The binding site on the HicB-like antitoxin from Oxalobacteraceae posed a problem of mixed chemistry. Acidic side chains and polar backbone groups, which are costly to strip of water, lay among prolines, methionines and aromatic rings, spread over helices, strands and loops. An antibody Fv had to accommodate them all with one surface.

Target sequence: MYYPLYVWKDSGSAYGATFPDLPGVNTAADEIEDLPAMAQEAVECMYDGEDSMPPASPIEHWKDSKDYQSGFWMLIDINLAQIPRKNHRTT

Starting Fv: VH: QVQLVQSGAEVKKPGASVKVSCKGSGYTSTLYLIHWVRQAPGQRLEWIGEIYVLPEWTKYNQKFKGRVTLTVDISASTAYMELSSLRSEDTAVYYCARSPRPGPLAGAFDIWGQGTLVTVSS VL: DVVMTQSPLSLPVTPGEPASISCRSSQSMSSRFATRNLNWYLQKPGQSPQLLIYGASNRASGVPDRFSGSGSGTDFTLKISRVEAEDVGVYYCMQKFASPYTFGQGTKVEIK

Here is the predicted structure of the unmutated complex.
Amino acid sequence: MYYPLYVWKDSGSAYGATFPDLPGVNTAADEIEDLPAMAQEAVECMYDGEDSMPPASPIEHWKDSKDYQSGFWMLIDINLAQIPRKNHRTT
Amino acid sequence: QVQLVQSGAEVKKPGASVKVSCKGSGYTSTLYLIHWVRQAPGQRLEWIGEIYVLPEWTKYNQKFKGRVTLTVDISASTAYMELSSLRSEDTAVYYCARSPRPGPLAGAFDIWGQGTLVTVSS
Amino acid sequence: DVVMTQSPLSLPVTPGEPASISCRSSQSMSSRFATRNLNWYLQKPGQSPQLLIYGASNRASGVPDRFSGSGSGTDFTLKISRVEAEDVGVYYCMQKFASPYTFGQGTKVEIK
Repeated sequence: MYYPLYVWKDSGSAYGATFPDLPGVNTAADEIEDLPAMAQEAVECMYDGEDSMPPASPIEHWKDSKDYQSGFWMLIDINLAQIPRKNHRTT
Repeated sequence: QVQLVQSGAEVKKPGASVKVSCKGSGYTSTLYLIHWVRQAPGQRLEWIGEIYVLPEWTKYNQKFKGRVTLTVDISASTAYMELSSLRSEDTAVYYCARSPRPGPLAGAFDIWGQGTLVTVSS
Repeated sequence: DVVMTQSPLSLPVTPGEPASISCRSSQSMSSRFATRNLNWYLQKPGQSPQLLIYGASNRASGVPDRFSGSGSGTDFTLKISRVEAEDVGVYYCMQKFASPYTFGQGTKVEIK
């Protein structure tokens, strides 16, 4: 399932990111290429064990929001059914 | 001025249900979630669940799944929490709180209601 | 569930002196960005909680600069450089990186 991820650059540092359709799910990465993996981990921490996920909006749904005017968008393929529950793993 | 105003205190018997309202004003409700948090006497705060407005979507603490229902009335800017099959251990102050959907404050409860005491007694 | 452990649970302070409250999570998330998901709340006597610190170190609107937050990984600290009478209440840390969101036990700060 593809979700729009809103991405911005923190001052002098990492990229910050949030899923408007997955409230409370925030992540970051030093390199933009790492954002898909970081985003997937954040969704797992929040949604592992849920029967379903919120519906995804089209990217254009958010384009006029004042909160989303200082960055850019990515589409992230989120796959919970294929990912083990992390809070039960032995380190 | 941004505020959340909750309904008044409730006294209930075990096995009953309670529905607490939370009316928001001074902000655009579609940009925020409403969370529900309770505090039993002498206990820590406990997150119950969250709801957002468009589309209406809910997420529950699994501890309460099956007993709690969160809803919104968009036209009234009011969120509701209904808790069923009440027990004495559900005696608590119930808070609503908002959090922004986007940005660095996402998931932070920046404005809280005044709280609603629910007392469950035989 | 992620368990948040606060220390101390009771903190009597002489006015004008500093205070320090620690918060430890039972899980170290995989990212140095776990700090973006730690918040502090203050519950003054007879009031609802109020946001004090978000993202481990950022003061919420209207919070005096005598409050500061720090930490990373599993260990977080809230400091008050000079405690004032209006600072009494119970301080809670909260994690928001895993569902369900969980709070610490609270630290009661009071004037002695």

All structures and outcomes described here were computed with a structural model and remain plausible but untested predictions. Numbering runs sequentially along each chain. Binder residues carry the prefix VH or VL, and unprefixed residues belong to the target. Each design was compared with the parent sequence, the best one up to that point.

## Design 1

VH P102V + VL F33S improved predicted binding over the starting Fv. In CDR-H3, proline had rested against D67 and Y68, whereas valine met Y6, P20 and Y68, a more hydrophobic setting that plausibly suited its branched side chain. The serine replaced a phenylalanine that had only grazed the target. Neither mutation was tested alone, and both were carried forward.

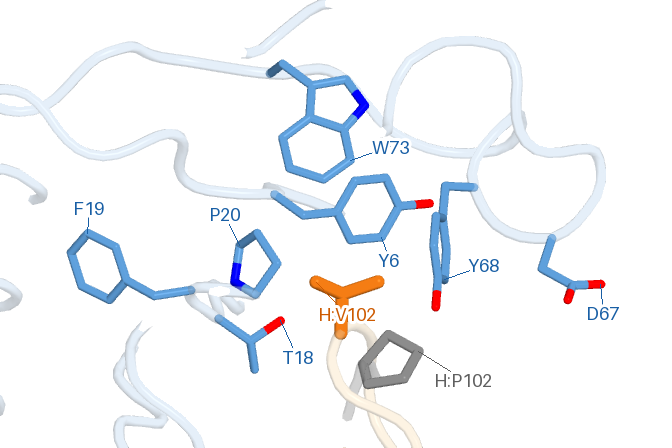
VH P102V near target Y6, P20, D67 and Y68, with the old side chain gray, the new one orange and target residues blue. These views use one predicted model apiece and draw its polar contacts as dashes; the text follows the consensus of the predictions, so the two can differ.

## Design 2

With VH R101Q + VL A98R, the Fv was predicted to bind far more tightly. VH R101 had formed a salt bridge with D21 and contacted P20 and W62. In a shifted pose, glutamine hydrogen-bonded to T18 and the backbone of F19 and G24, while its own backbone bonded to N26. An amide both donates and accepts hydrogen bonds, which may explain the fit. VL R98 added a salt bridge with D48, and both mutations entered the parent sequence.

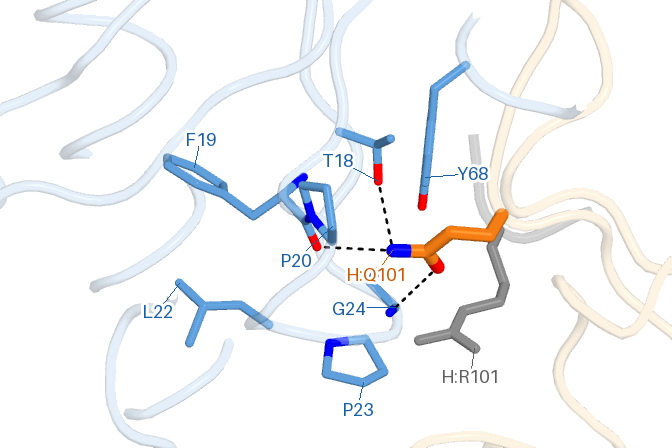
VH R101Q near target T18, F19, P20 and G24, with the old binder laid onto the new pose.

## Design 3

VH L31N + VH V102P gave a poorer predicted binder. Asparagine gained a hydrogen bond to D67 but lost leucine's contact with Y68. Proline lost valine's contact with W8, and the backbone bond between VH Q101 and N26 disappeared. Read alongside design 1, this suggested that proline was the liability.

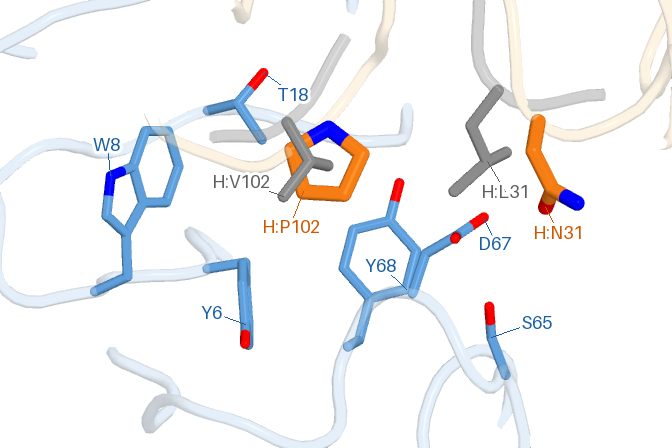
VH L31N and VH V102P beside target Y6, W8, D67 and Y68.

## Design 4

VH G103T + VL F97I came out far behind in the prediction. The glycine had lain at the edge of W8, and the phenylalanine against E41 and C45. The mutant could not be placed reliably on the target, so no new contacts were available to explain the loss.

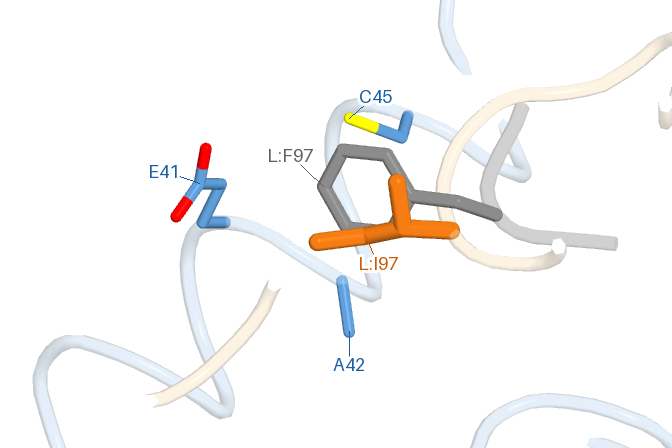
VL F97I with target E41, A42 and C45.

## Design 5

VH P55R + VL K96S left predicted binding essentially unchanged. Neither residue at VH 55 engaged the target steadily. Serine gave up the lysine's hydrogen bonds to N26 and the G24 backbone, while VH Q101 and VH V102 gained packing against P23 and T18, respectively, perhaps in compensation. The parent sequence was retained.

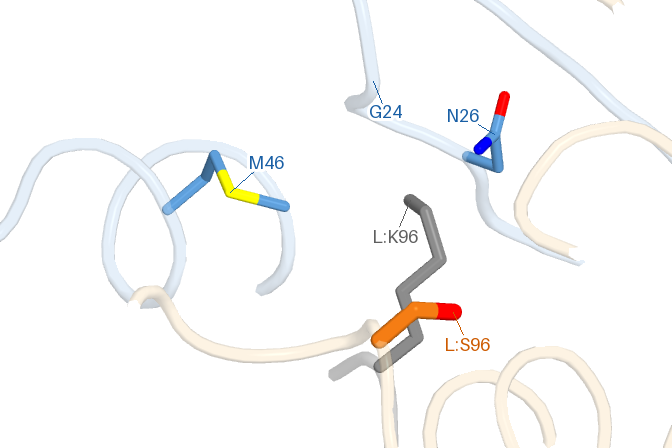
VL K96S near target G24, N26 and M46.

## Design 6

VH P55R + VL R98A finished about level with the parent sequence in silico and was not adopted. The new arginine only brushed S57 and W62. Alanine kept the contact with C45 but gave up the salt bridge to D48. That bridge therefore seemed dispensable, pointing to VH Q101 as the likelier source of the gain in design 2.

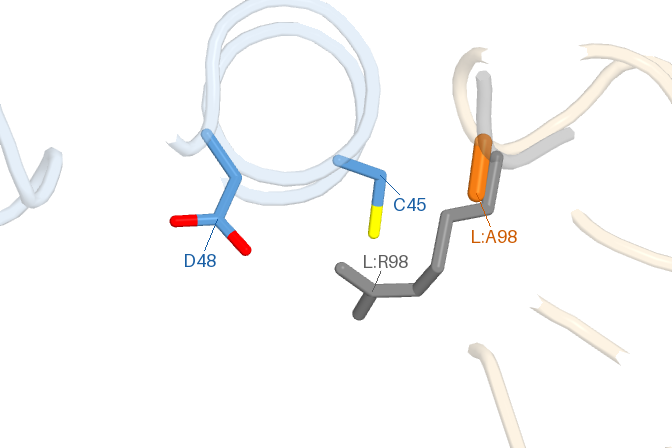
VL R98A beside target C45 and D48.

## Design 7

VH L31E + VL S31R + VL S33V sharply reduced predicted binding. Glutamate lost leucine's packing against D67 and Y68, possibly through repulsion by the aspartate. The two serines had hydrogen-bonded to E41 and T27 while lying against M38, and their replacements kept only a packing contact with T27. Small hydroxyl groups appeared to suit this patch, although the three effects could not be separated.

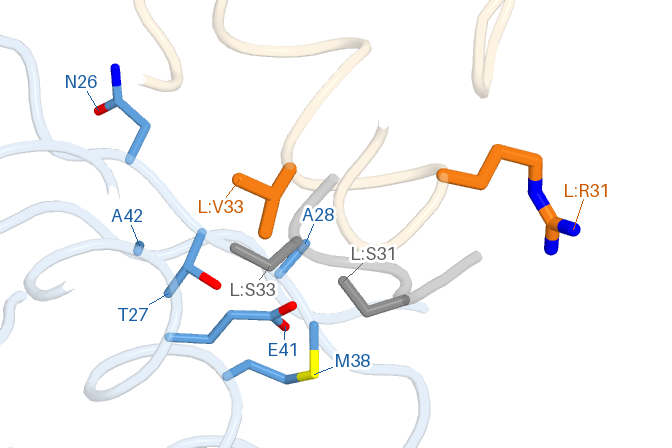
VL S31R and VL S33V near target T27, M38 and E41.

## Design 8

The combination VH G103L + VH A106G + VL K96T underperformed in silico. Leucine reached T18, but glycine lost alanine's contact with W8, and threonine did not reproduce lysine's hydrogen bonds to G24 and N26. The pose also shifted. Since design 5 had tolerated losing that lysine, the reshaping of CDR-H3 was the more probable cause.

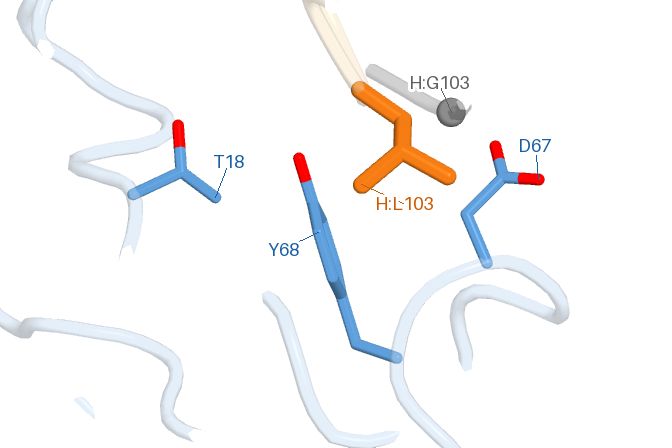
VH G103L near target T18, D67 and Y68, with the old binder superimposed on the new pose.

## Design 9

An Fv bearing VL S31V + VL R98I was predicted to bind much more weakly. Valine, which has no hydroxyl, lost the serine's hydrogen bond to E41 along with its contact with M38. Isoleucine lost the D48 bridge and scarcely reached C45. Designs 6 and 7 cast suspicion on the missing serine, though a poor fit of isoleucine remained possible.

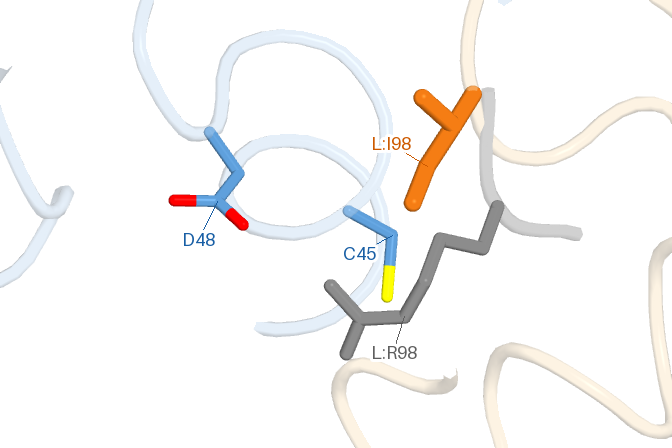
VL R98I with target C45 and D48.

## Design 10

For VH Q101M + VH G103H + VH A106Q, predicted binding was reduced. Methionine lay against P23 but made none of the hydrogen bonds of VH Q101. Histidine added bonds to W8 and D10, and VH Q106 preserved alanine's packing against W8. The additions apparently could not offset the lost amide, the lost flexibility of glycine, or both.

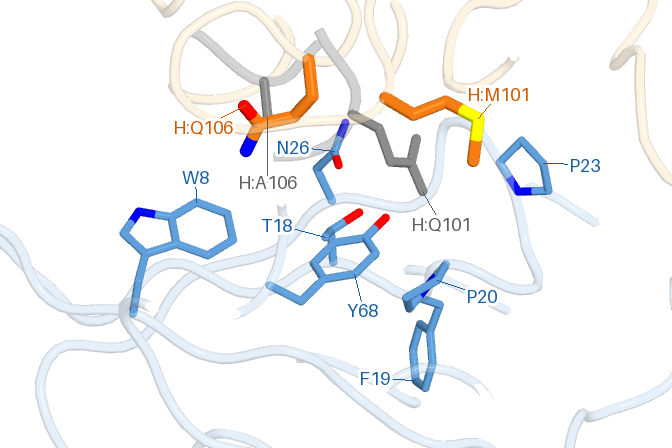
VH Q101M and VH A106Q near target W8, T18, F19, P23 and N26.

## Design 11

VH Y52F + VL R98Q made a far poorer predicted binder. Phenylalanine covered P23 as tyrosine had, while glutamine lost the D48 bridge and most contact with C45. VH Q101 also lost its bonds to T18 and G24. Design 6 had tolerated similar losses, so the contacts did not explain so large a decline.

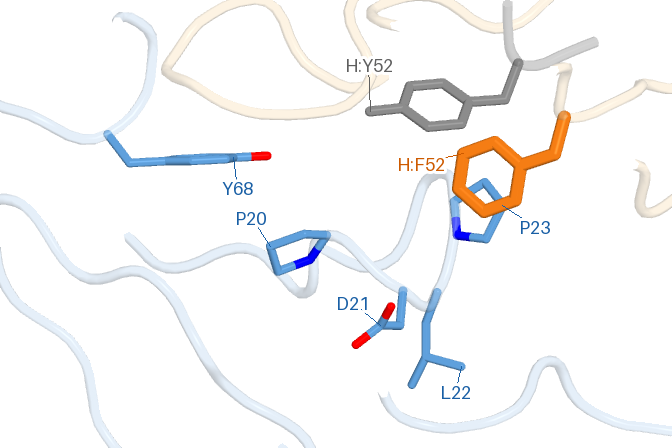
VH Y52F beside target P20, D21 and P23.

## Design 12

VL S33H + VL R36K + VL Y101G made no appreciable difference to predicted binding. Histidine preserved the hydrogen bond to T27 and added one to the N26 backbone. Lysine kept arginine's packing and formed a salt bridge with D10, while glycine surrendered tyrosine's contact with M46. Gains and losses may have cancelled, and the parent sequence stood.

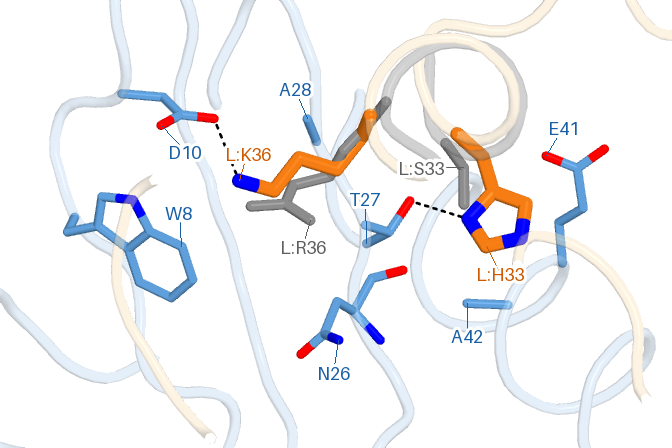
VL S33H and VL R36K near target D10, N26, T27 and E41.

## Design 13

VH L31N + VH P55R + VL R98A came out ahead in the prediction. Where leucine had only packed, asparagine hydrogen-bonded to both D67 and Y68. VH R55 now formed a salt bridge with D21 and VH L54 met W62, although the D48 bridge was gone. Only the asparagine distinguished this sequence from design 6, so it appeared to supply the advantage in this background, perhaps partly by helping CDR-H2 settle. All three mutations were carried forward.

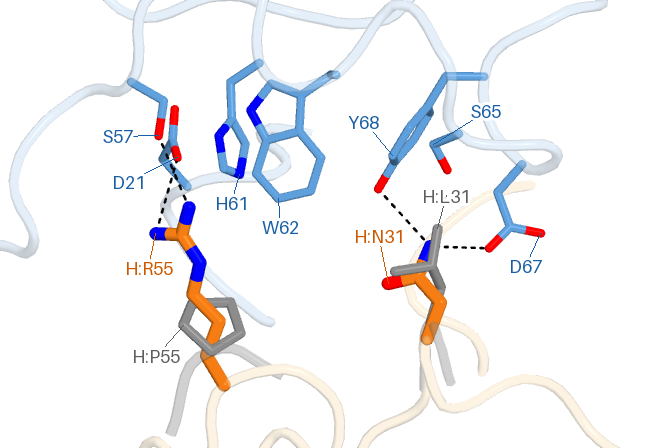
VH L31N and VH P55R near target D21, W62, D67 and Y68.

## Design 14

VH S29Y + VH R55A fell far behind the new parent sequence in silico. Serine had grazed D67, and tyrosine found no steady partner. Alanine exchanged the D21 salt bridge for contact with target P55. The pose shifted and VH N31 lost both hydrogen bonds, suggesting that the arginine had steadied this region or that the bulky tyrosine disturbed it.

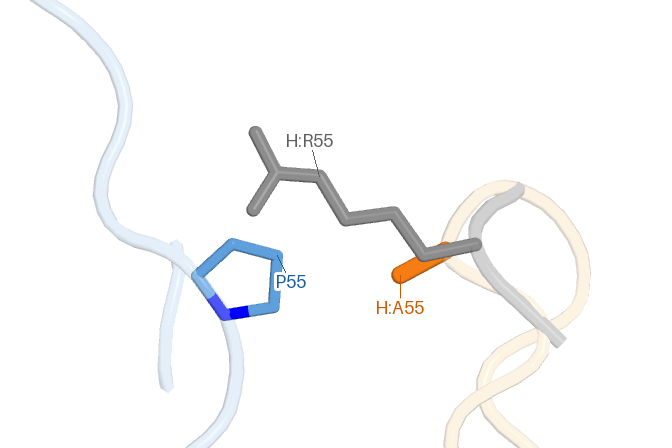
VH R55A beside target P55, with the old binder laid onto the new pose.

## Design 15

VL N37Y + VL F97L weakened predicted binding. Asparagine had hydrogen-bonded to N26, whereas the larger tyrosine merely skimmed that residue and others nearby. Leucine packed against C45, which phenylalanine had only brushed in this parent, but VH N31 lost its bond to D67. The polar losses probably outweighed the added contacts, and neither mutation was kept.

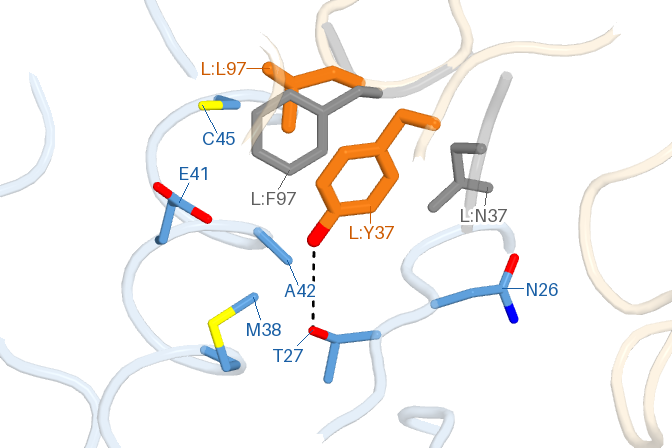
VL N37Y and VL F97L near target N26, T27, M38 and C45.

## The preferred sequence

Design 13 ranked highest overall and was a far better predicted binder than the starting Fv. It differed from the start by VH L31N + VH P55R + VH R101Q + VH P102V + VL F33S, with VL 98 having returned to alanine.

Final Fv: VH: QVQLVQSGAEVKKPGASVKVSCKGSGYTSTNYLIHWVRQAPGQRLEWIGEIYVLREWTKYNQKFKGRVTLTVDISASTAYMELSSLRSEDTAVYYCARSPQVGPLAGAFDIWGQGTLVTVSS VL: DVVMTQSPLSLPVTPGEPASISCRSSQSMSSRSATRNLNWYLQKPGQSPQLLIYGASNRASGVPDRFSGSGSGTDFTLKISRVEAEDVGVYYCMQKFASPYTFGQGTKVEIK

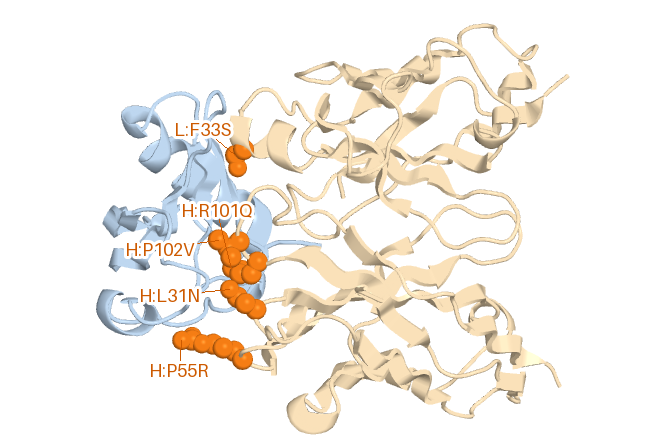
The final complex, with the target pale blue, the binder pale orange and side chains that differ from the start as orange spheres.

## What the target asked of a binder

The predictions favored neutral hydrogen-bonding groups supported by compact hydrophobic packing. In CDR-H3, this meant glutamine at VH 101 for T18 and the backbone of F19 and G24, beside valine at VH 102 for Y6, W8 and Y68. Asparagine at VH 31 addressed D67 and Y68, in company with arginine at VH 55 for D21. On the light chain, the favored arrangement had serine at VL 31 for E41, asparagine at VL 37 for N26, and serine or possibly histidine at VL 33 for T27. A salt bridge from VL 98 appeared optional, since alanine sufficed.

The predictions disfavored designs with proline at VH 102, methionine at VH 101, glutamate at VH 31, or larger residues in place of VH G103. Designs that replaced VH Y52, VH R55, VL S31, VL N37 or VL F97, or put isoleucine or glutamine at VL 98, also fell behind. Because these mutations came in groups, each warning applied most firmly to the combination tested.